Side-chain substitutions in a minibinder against an SMI1/KNR4 family protein

Target, an SMI1/KNR4 family protein from Bacillaceae: MNNYNFLLKYIVNEDNTQNMKHEFYPLKKDEIKSAEERMGLSFPKELRNFYMTIGYGFMHRDLENQFNRLIDPHSVVDIRLREDFYEFDPDLELYEDDTKLVFFEIVEGFYLSIDFKEQSGKNAVYFVDTLICDSFGEFLMRYDQNSKFYYDLLES

Starting binder, 94 residues: SAREILEKVLEIFDRQIERAEESDNFKNVKVELDKMDRLFRYIVRKLFGDEYEDLLEVLYPYFKYAENGGDIESLIEIMEIMRDRMEEFLEKLR

Structure prediction before any mutation:
Amino acid sequence: MNNYNFLLKYIVNEDNTQNMKHEFYPLKKDEIKSAEERMGLSFPKELRNFYMTIGYGFMHRDLENQFNRLIDPHSVVDIRLREDFYEFDPDLELYEDDTKLVFFEIVEGFYLSIDFKEQSGKNAVYFVDTLICDSFGEFLMRYDQNSKFYYDLLES
Amino acid sequence: SAREILEKVLEIFDRQIERAEESDNFKNVKVELDKMDRLFRYIVRKLFGDEYEDLLEVLYPYFKYAENGGDIESLIEIMEIMRDRMEEFLEKLR
Repeated sequence: MNNYNFLLKYIVNEDNTQNMKHEFYPLKKDEIKSAEERMGLSFPKELRNFYMTIGYGFMHRDLENQFNRLIDPHSVVDIRLREDFYEFDPDLELYEDDTKLVFFEIVEGFYLSIDFKEQSGKNAVYFVDTLICDSFGEFLMRYDQNSKFYYDLLES
Repeated sequence: SAREILEKVLEIFDRQIERAEESDNFKNVKVELDKMDRLFRYIVRKLFGDEYEDLLEVLYPYFKYAENGGDIESLIEIMEIMRDRMEEFLEKLR
């Protein structure tokens, strides 16, 4: 079972709006469910648990040239269905594998995906076809500590 | 058709401007603006070619506000300029 407690301090509220390393916005349960209805699938278990307990938002805010966007449920579904902005997004040609779900945007048009398939309760994280972490939870833990931990893997 | 593409893009722009007007999150609105800018340039290049100078006029205020850490209202003004320029391109198809 994944424990995201180490990220709770980054959930935005009136008292902690300044100078946080990450910023997360809570989600209502019905936002998550309505996105799943649009997609016709449940979110991968580790991602769904993150949405339920932390939310969505931006990591490593100090990196001004990057989004580092953990994408909200409805926008994830927009990307999967090629709706809204993503109807015309040429970068998504690399992300046509429907066994994975784009969930994270490093910079404009460069995405990470999470595998729908579990292995031992874990959903792996990929850059296109390159394995980044065996688990979404592990990805978050390593990424929190080091914003560049996977960079060498992107160059392959 | 070109007309149908531009009408769809205008619907997207209108929706994004409405979302930005309801938002308190500057970084989220800036991401939306960056995506609007990319879509604008992609569509103009695809339909009208690379020589259209309007692209530069759209980009200039965007770069200035992004560099200076402008407020959400300033980002919305840029979105509205992009939307109006896209509508001008639609009118050229008549």

The site combined aromatic side chains with acidic ones. The binder's first helix lay along target Asp84, Phe85, Glu87 and Phe88, and the following loop met target Tyr25. Its second helix crossed target Phe58 and Phe67, came alongside Phe85 and Phe88, and reached the carboxylates of Asp91, Glu105 and Glu108.

All structures and binding outcomes here were computed, and none came from experiment. A script chose the substitutions, making each design from the best one so far, called the incumbent. Substitutions always refer to the binder.

Asp34→His with Arg38→Ala was predicted to be very harmful to binding. In the binder's second helix, Asp34 had rested against target Phe67, while Arg38 had formed salt bridges with target Asp91 and Glu108. The new design could not be placed reliably on the target. Removing a positive charge from an acidic patch was a plausible cause, although the effects of the two substitutions could not be separated.

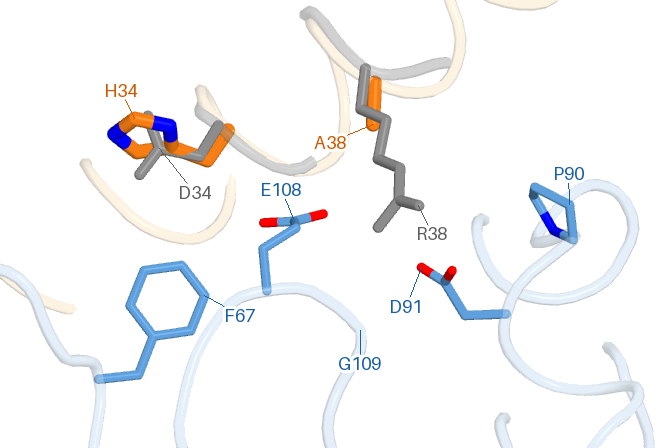
Asp34→His and Arg38→Ala overlaid on the earlier pose near target Phe67, Asp91 and Glu108, with old side chains gray, new ones orange and target residues blue. Dashes in these pictures mark polar contacts in a single prediction; some don't hold up in repeat predictions, and the text doesn't count them.

Modelled binding after Arg15→Lys moved neither up nor down relative to the incumbent. The arginine, in the first helix, had paired with target Asp84, whereas the shorter lysine only grazed it. That salt bridge seemed dispensable, at least with a positive charge still nearby. The starting design remained the incumbent.

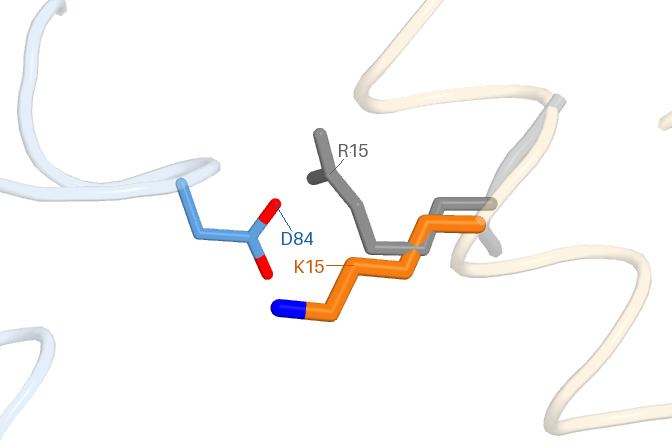
Arg15→Lys beside target Asp84.

Arg38→Leu pushed predicted binding downward. Leucine offered hydrocarbon bulk but no charge to match target Asp91 and Glu108, and the binder's placement became uncertain. With binder Asp34 unchanged this time, the result pointed more directly to the value of a cation at position 38.

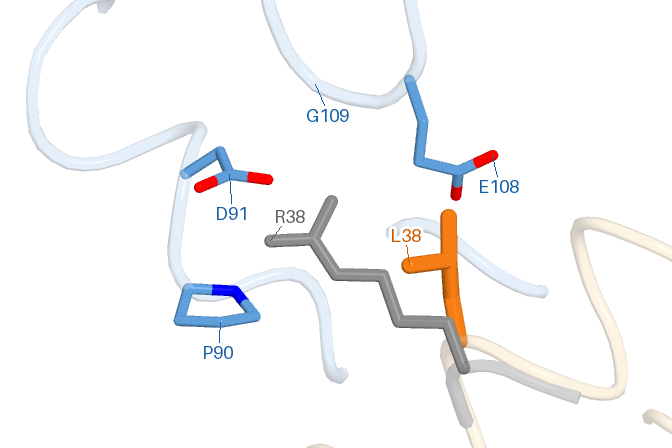
Arg38→Leu overlaid on the earlier pose, near target Pro90, Asp91 and Glu108.

For binding to the target, Asp34→Phe was computed to be inconsequential. The ring lay against target Phe67, as the aspartate had, and binder Tyr42 picked up a contact with target Pro90. Pairing aromatic rings here brought no evident advantage, and Asp34 was retained.

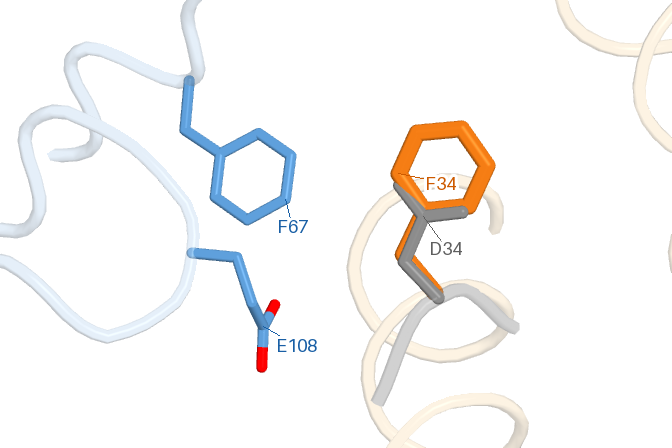
Asp34→Phe with target Phe67 and Glu108.

After Gln16→Val, predicted binding fell far below the incumbent's. From the first helix, the glutamine had hydrogen-bonded to target Asp84 while lying against Phe85. Valine, shorter and without an amide, could not supply that bond, which may explain why no dependable bound arrangement emerged.

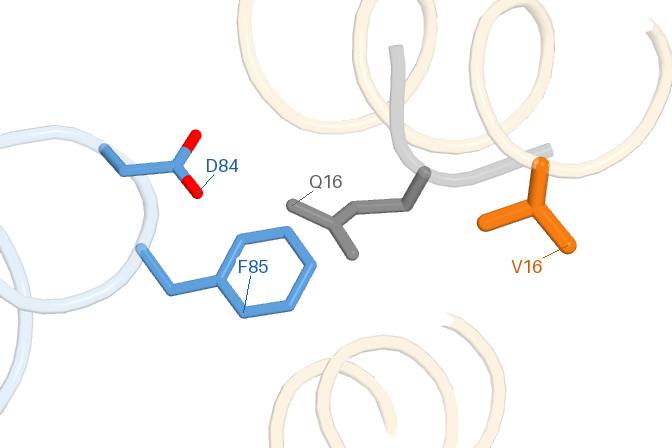
Gln16→Val with target Asp84 and Phe85.

Leu39→Gly drove modelled binding sharply downward. The leucine, in the second helix, had covered part of target Phe88, and without it the binder had no well-defined position. Glycine removed the whole nonpolar side chain and, with its flexible backbone, may also have loosened the helix.

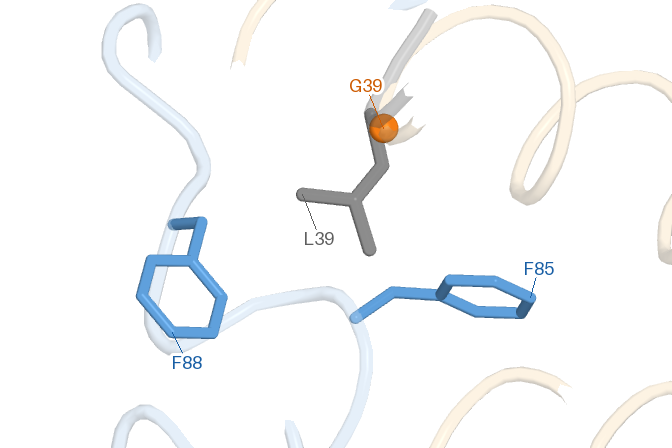
Leu39→Gly overlaid on the earlier pose, beside target Phe85 and Phe88.

Ile5→Val together with Asn25→Asp was very harmful to predicted binding. Binder Ile5, in the first helix, had only brushed target Phe88, while the loop residue Asn25 had leaned on target Tyr25 and hydrogen-bonded to it. The resulting complex was too uncertain to interpret. A new negative charge near target Glu23 could have been unfavorable, but neither substitution was tested alone. Both were discarded.

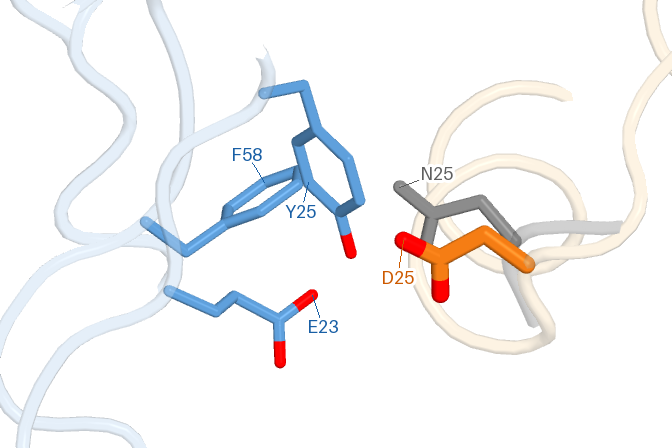
Asn25→Asp overlaid on the earlier pose, near target Glu23, Tyr25 and Phe58.

Per the model, binding after Arg38→Lys moved upward. Lysine preserved the salt bridges to target Asp91 and Glu108 and also reached Asp89. Nearby, binder Lys35 gained contact with target Glu108 and a hydrogen bond to Tyr111, and binder Tyr42 met target Pro90. Set beside the alanine and leucine designs, this suggested that the acidic patch favored a positive charge and accommodated lysine's compact tip better than arginine's broad one. This design became the incumbent.

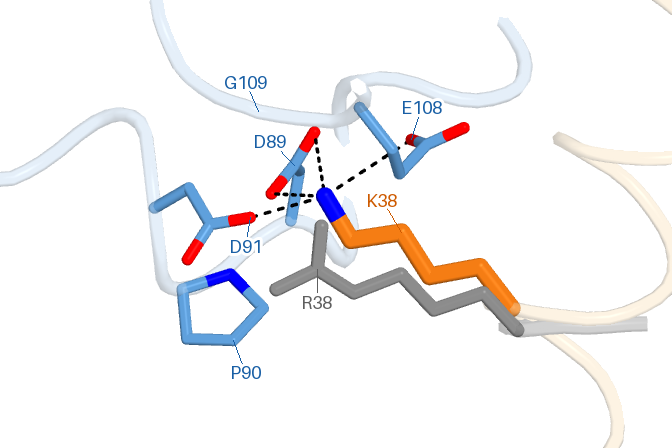
Arg38→Lys among target Asp89, Pro90, Asp91 and Glu108.

Gln16→Leu sent computed binding steeply downward, leaving no trustworthy pose. Leucine was closer to glutamine in size than valine had been, and better suited to a helix, yet it too could not hydrogen-bond to target Asp84. Nonpolar bulk beside target Phe85 was apparently no replacement for the amide.

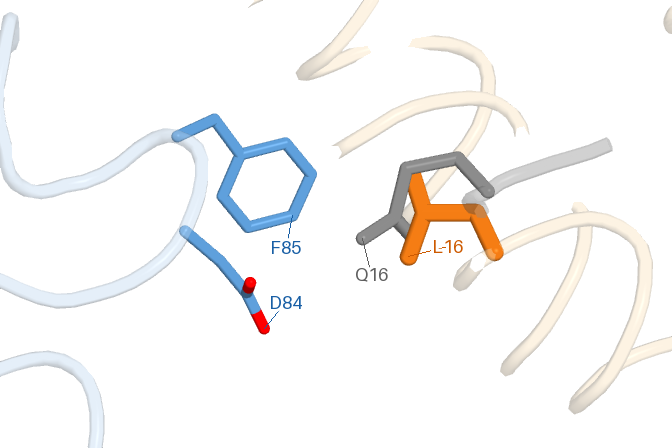
Gln16→Leu with target Asp84 and Phe85.

Glu32→Ile was beneficial for binding in the prediction. The glutamate, in the second helix, had made only glancing contact with target Phe85, whereas isoleucine settled against the ring. A nonpolar side chain probably suited that aromatic surface better, and shedding a negative charge near an acidic site may also have helped. Ile32 was carried forward with Lys38.

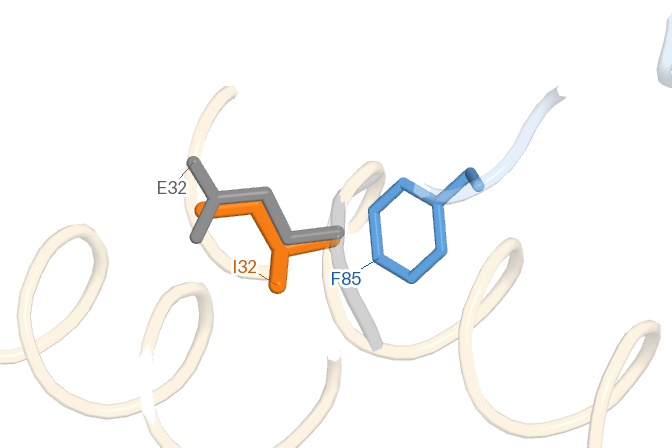
Glu32→Ile beside target Phe85.

With Gln16→Ile, modelled binding dropped far below that of the new incumbent. The glutamine's contacts with target Asp84 and Phe85 again gave way to an unreliable placement. Valine, leucine and isoleucine had all fared alike despite their different shapes, making the missing polar group the simplest explanation.

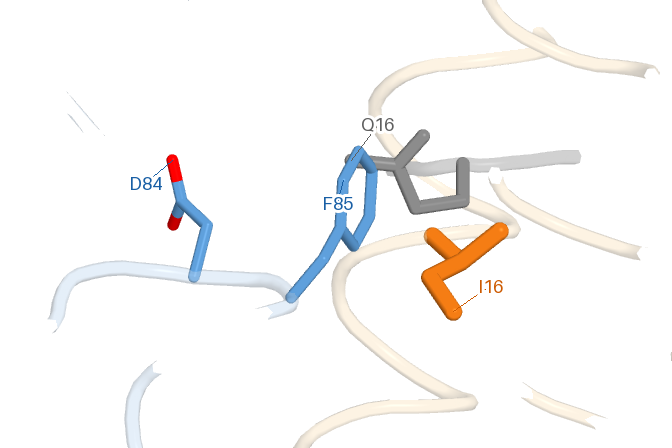
Gln16→Ile with target Asp84 and Phe85.

Asn25→Val pushed expected binding strongly downward. In the incumbent, this loop asparagine hydrogen-bonded to target Glu23 and Tyr25, but valine merely skimmed target Tyr56. Binder Lys27 also lost its contact with target Phe58, and a new salt bridge from binder Arg19 to target Asp78 did not compensate. A preference for a neutral hydrogen-bond donor would fit both this result and the earlier design containing Asp25.

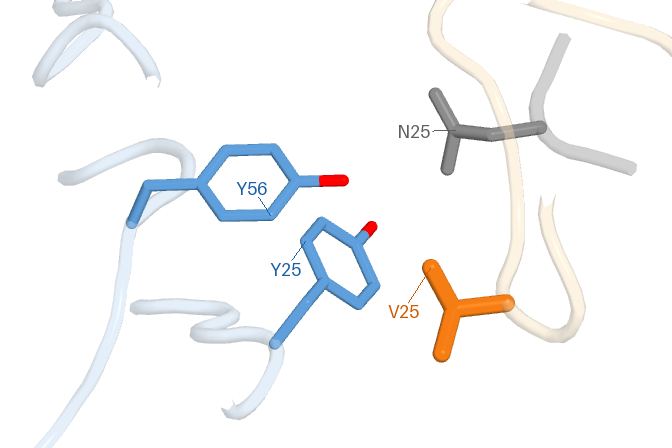
Asn25→Val near target Tyr25 and Tyr56, with the old binder overlaid on the new pose.

Ile32→Val was of little consequence for predicted binding. Although smaller by a carbon, valine still sat against target Phe85, so either branched nonpolar residue seemed sufficient. The incumbent kept Ile32.

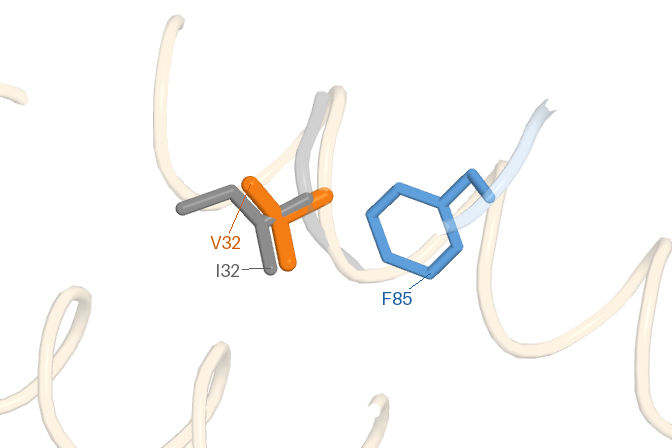
Ile32→Val beside target Phe85.

After Lys27→Asp and Lys30→Arg, both early in the second helix, computed binding rose above the incumbent's. Binder Asp27 maintained the contact with target Phe58 and added a salt bridge to Arg61, despite lying close to the target's similarly charged Glu23. Binder Arg30 lay against target Phe67, where the lysine had found no steady partner, a contact suited to arginine's flat guanidinium group. Either substitution or both could have produced the gain, and both were carried forward.

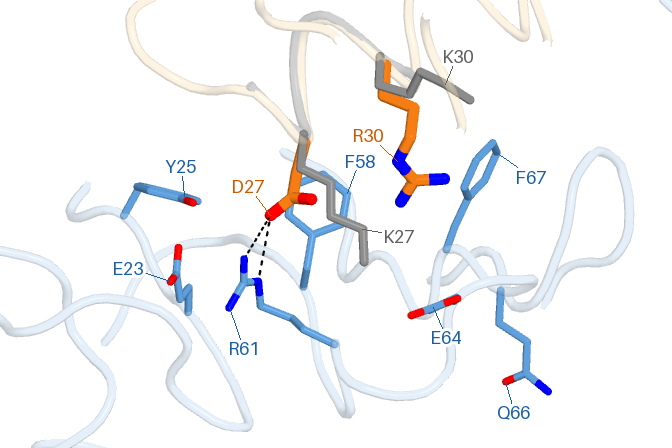
Lys27→Asp and Lys30→Arg with target Glu23, Phe58, Arg61 and Phe67.

Lys8→Leu with Met36→Ile pushed predicted binding far downward. Binder Lys8, in the first helix, had formed a salt bridge with target Glu87 and lain along Phe88, while binder Met36, in the second, had touched target Phe85. No convincing pose remained. The cause could have been the lost charge pair, a poor fit of branched isoleucine in place of flexible methionine, or both.

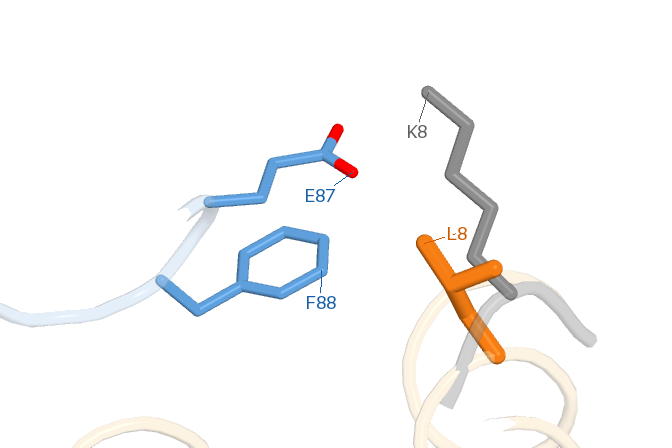
Lys8→Leu overlaid on the earlier pose, beside target Glu87 and Phe88.

Ile12→Tyr was very harmful to modelled binding. The isoleucine had nestled among target Asp84, Phe85 and Phe88, in the middle of the first helix's contact face. The much larger tyrosine probably did not fit there, although the complex was too poorly defined to establish a clash.

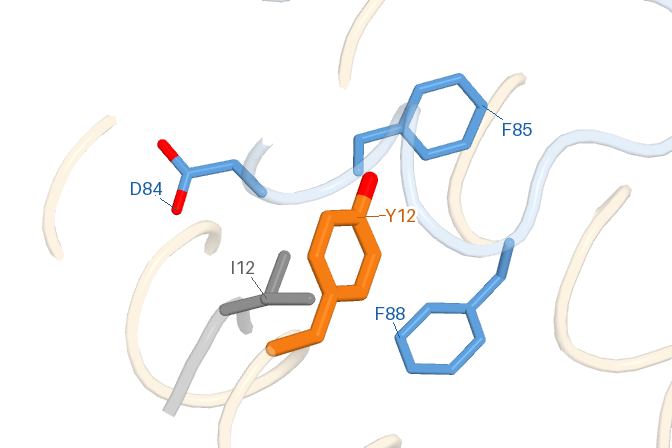
Ile12→Tyr among target Asp84, Phe85 and Phe88.

Following Arg3→Ile, Leu39→Val, Ile76→Val and Met82→Leu, predicted binding moved upward, and all four were kept. Binder position 3, in the first helix, and positions 76 and 82, in the fourth, had no consistent target contact before or after. Val39 touched target Phe85 as well as the leucine's partner Phe88, while binder Ile5 lost its contact with Phe88. Unlike glycine, valine preserved a nonpolar surface at position 39 and may have fitted the rings better, but indirect effects of the other substitutions could not be excluded.

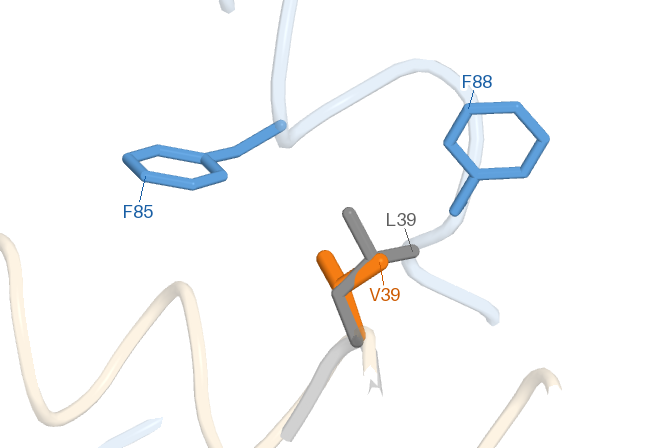
Leu39→Val with target Phe85 and Phe88.

That design was the best overall, with a confidently modelled interface and predicted binding far better than at the start. It carried Arg3→Ile, Lys27→Asp, Lys30→Arg, Glu32→Ile, Arg38→Lys, Leu39→Val, Ile76→Val and Met82→Leu.

Final binder: SAIEILEKVLEIFDRQIERAEESDNFDNVRVILDKMDKVFRYIVRKLFGDEYEDLLEVLYPYFKYAENGGDIESLVEIMEILRDRMEEFLEKLR

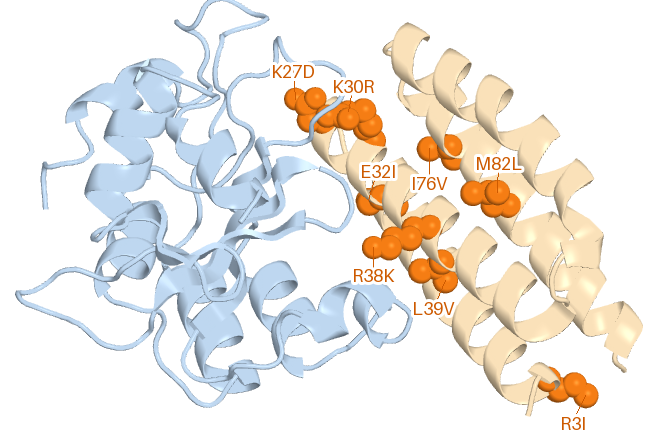
The whole final complex, with the target pale blue, the binder pale orange and side chains that differ from the start as orange spheres.

Taken together, the predictions favored a closely fitted nonpolar surface around target Phe85 and Phe88, supplied in the final binder by Val9, Ile12, Phe13, Met36, Val39, Tyr42 and Ile43. Medium-sized aliphatic residues suited binder positions 12 and 39. Isoleucine or valine also suited position 32, although its contact with target Phe85 was not among those seen in the final complex.

Around that core, they favored neutral amides and complementary charges. Binder Gln16 hydrogen-bonded to target Asp84, and binder Asn25 sat against target Tyr25. Lysine was the preferred residue at binder position 38, facing target Asp89, Asp91 and Glu108, with the untested binder Lys35 engaging target Glu105, Glu108 and Tyr111. Binder Asp27 and Arg30 were favored as a pair, opposite target Arg61 and Phe67, while positions 15 and 34 each tolerated the single substitution tried alone there.

The predictions argued against nonpolar replacements at binder positions 16 and 25, loss of the positive charge at 38, a bulky ring at 12 and glycine at 39. They also gave reason for caution with an acid at 25 and with replacing Lys8 or Met36, though that evidence came only from paired substitutions.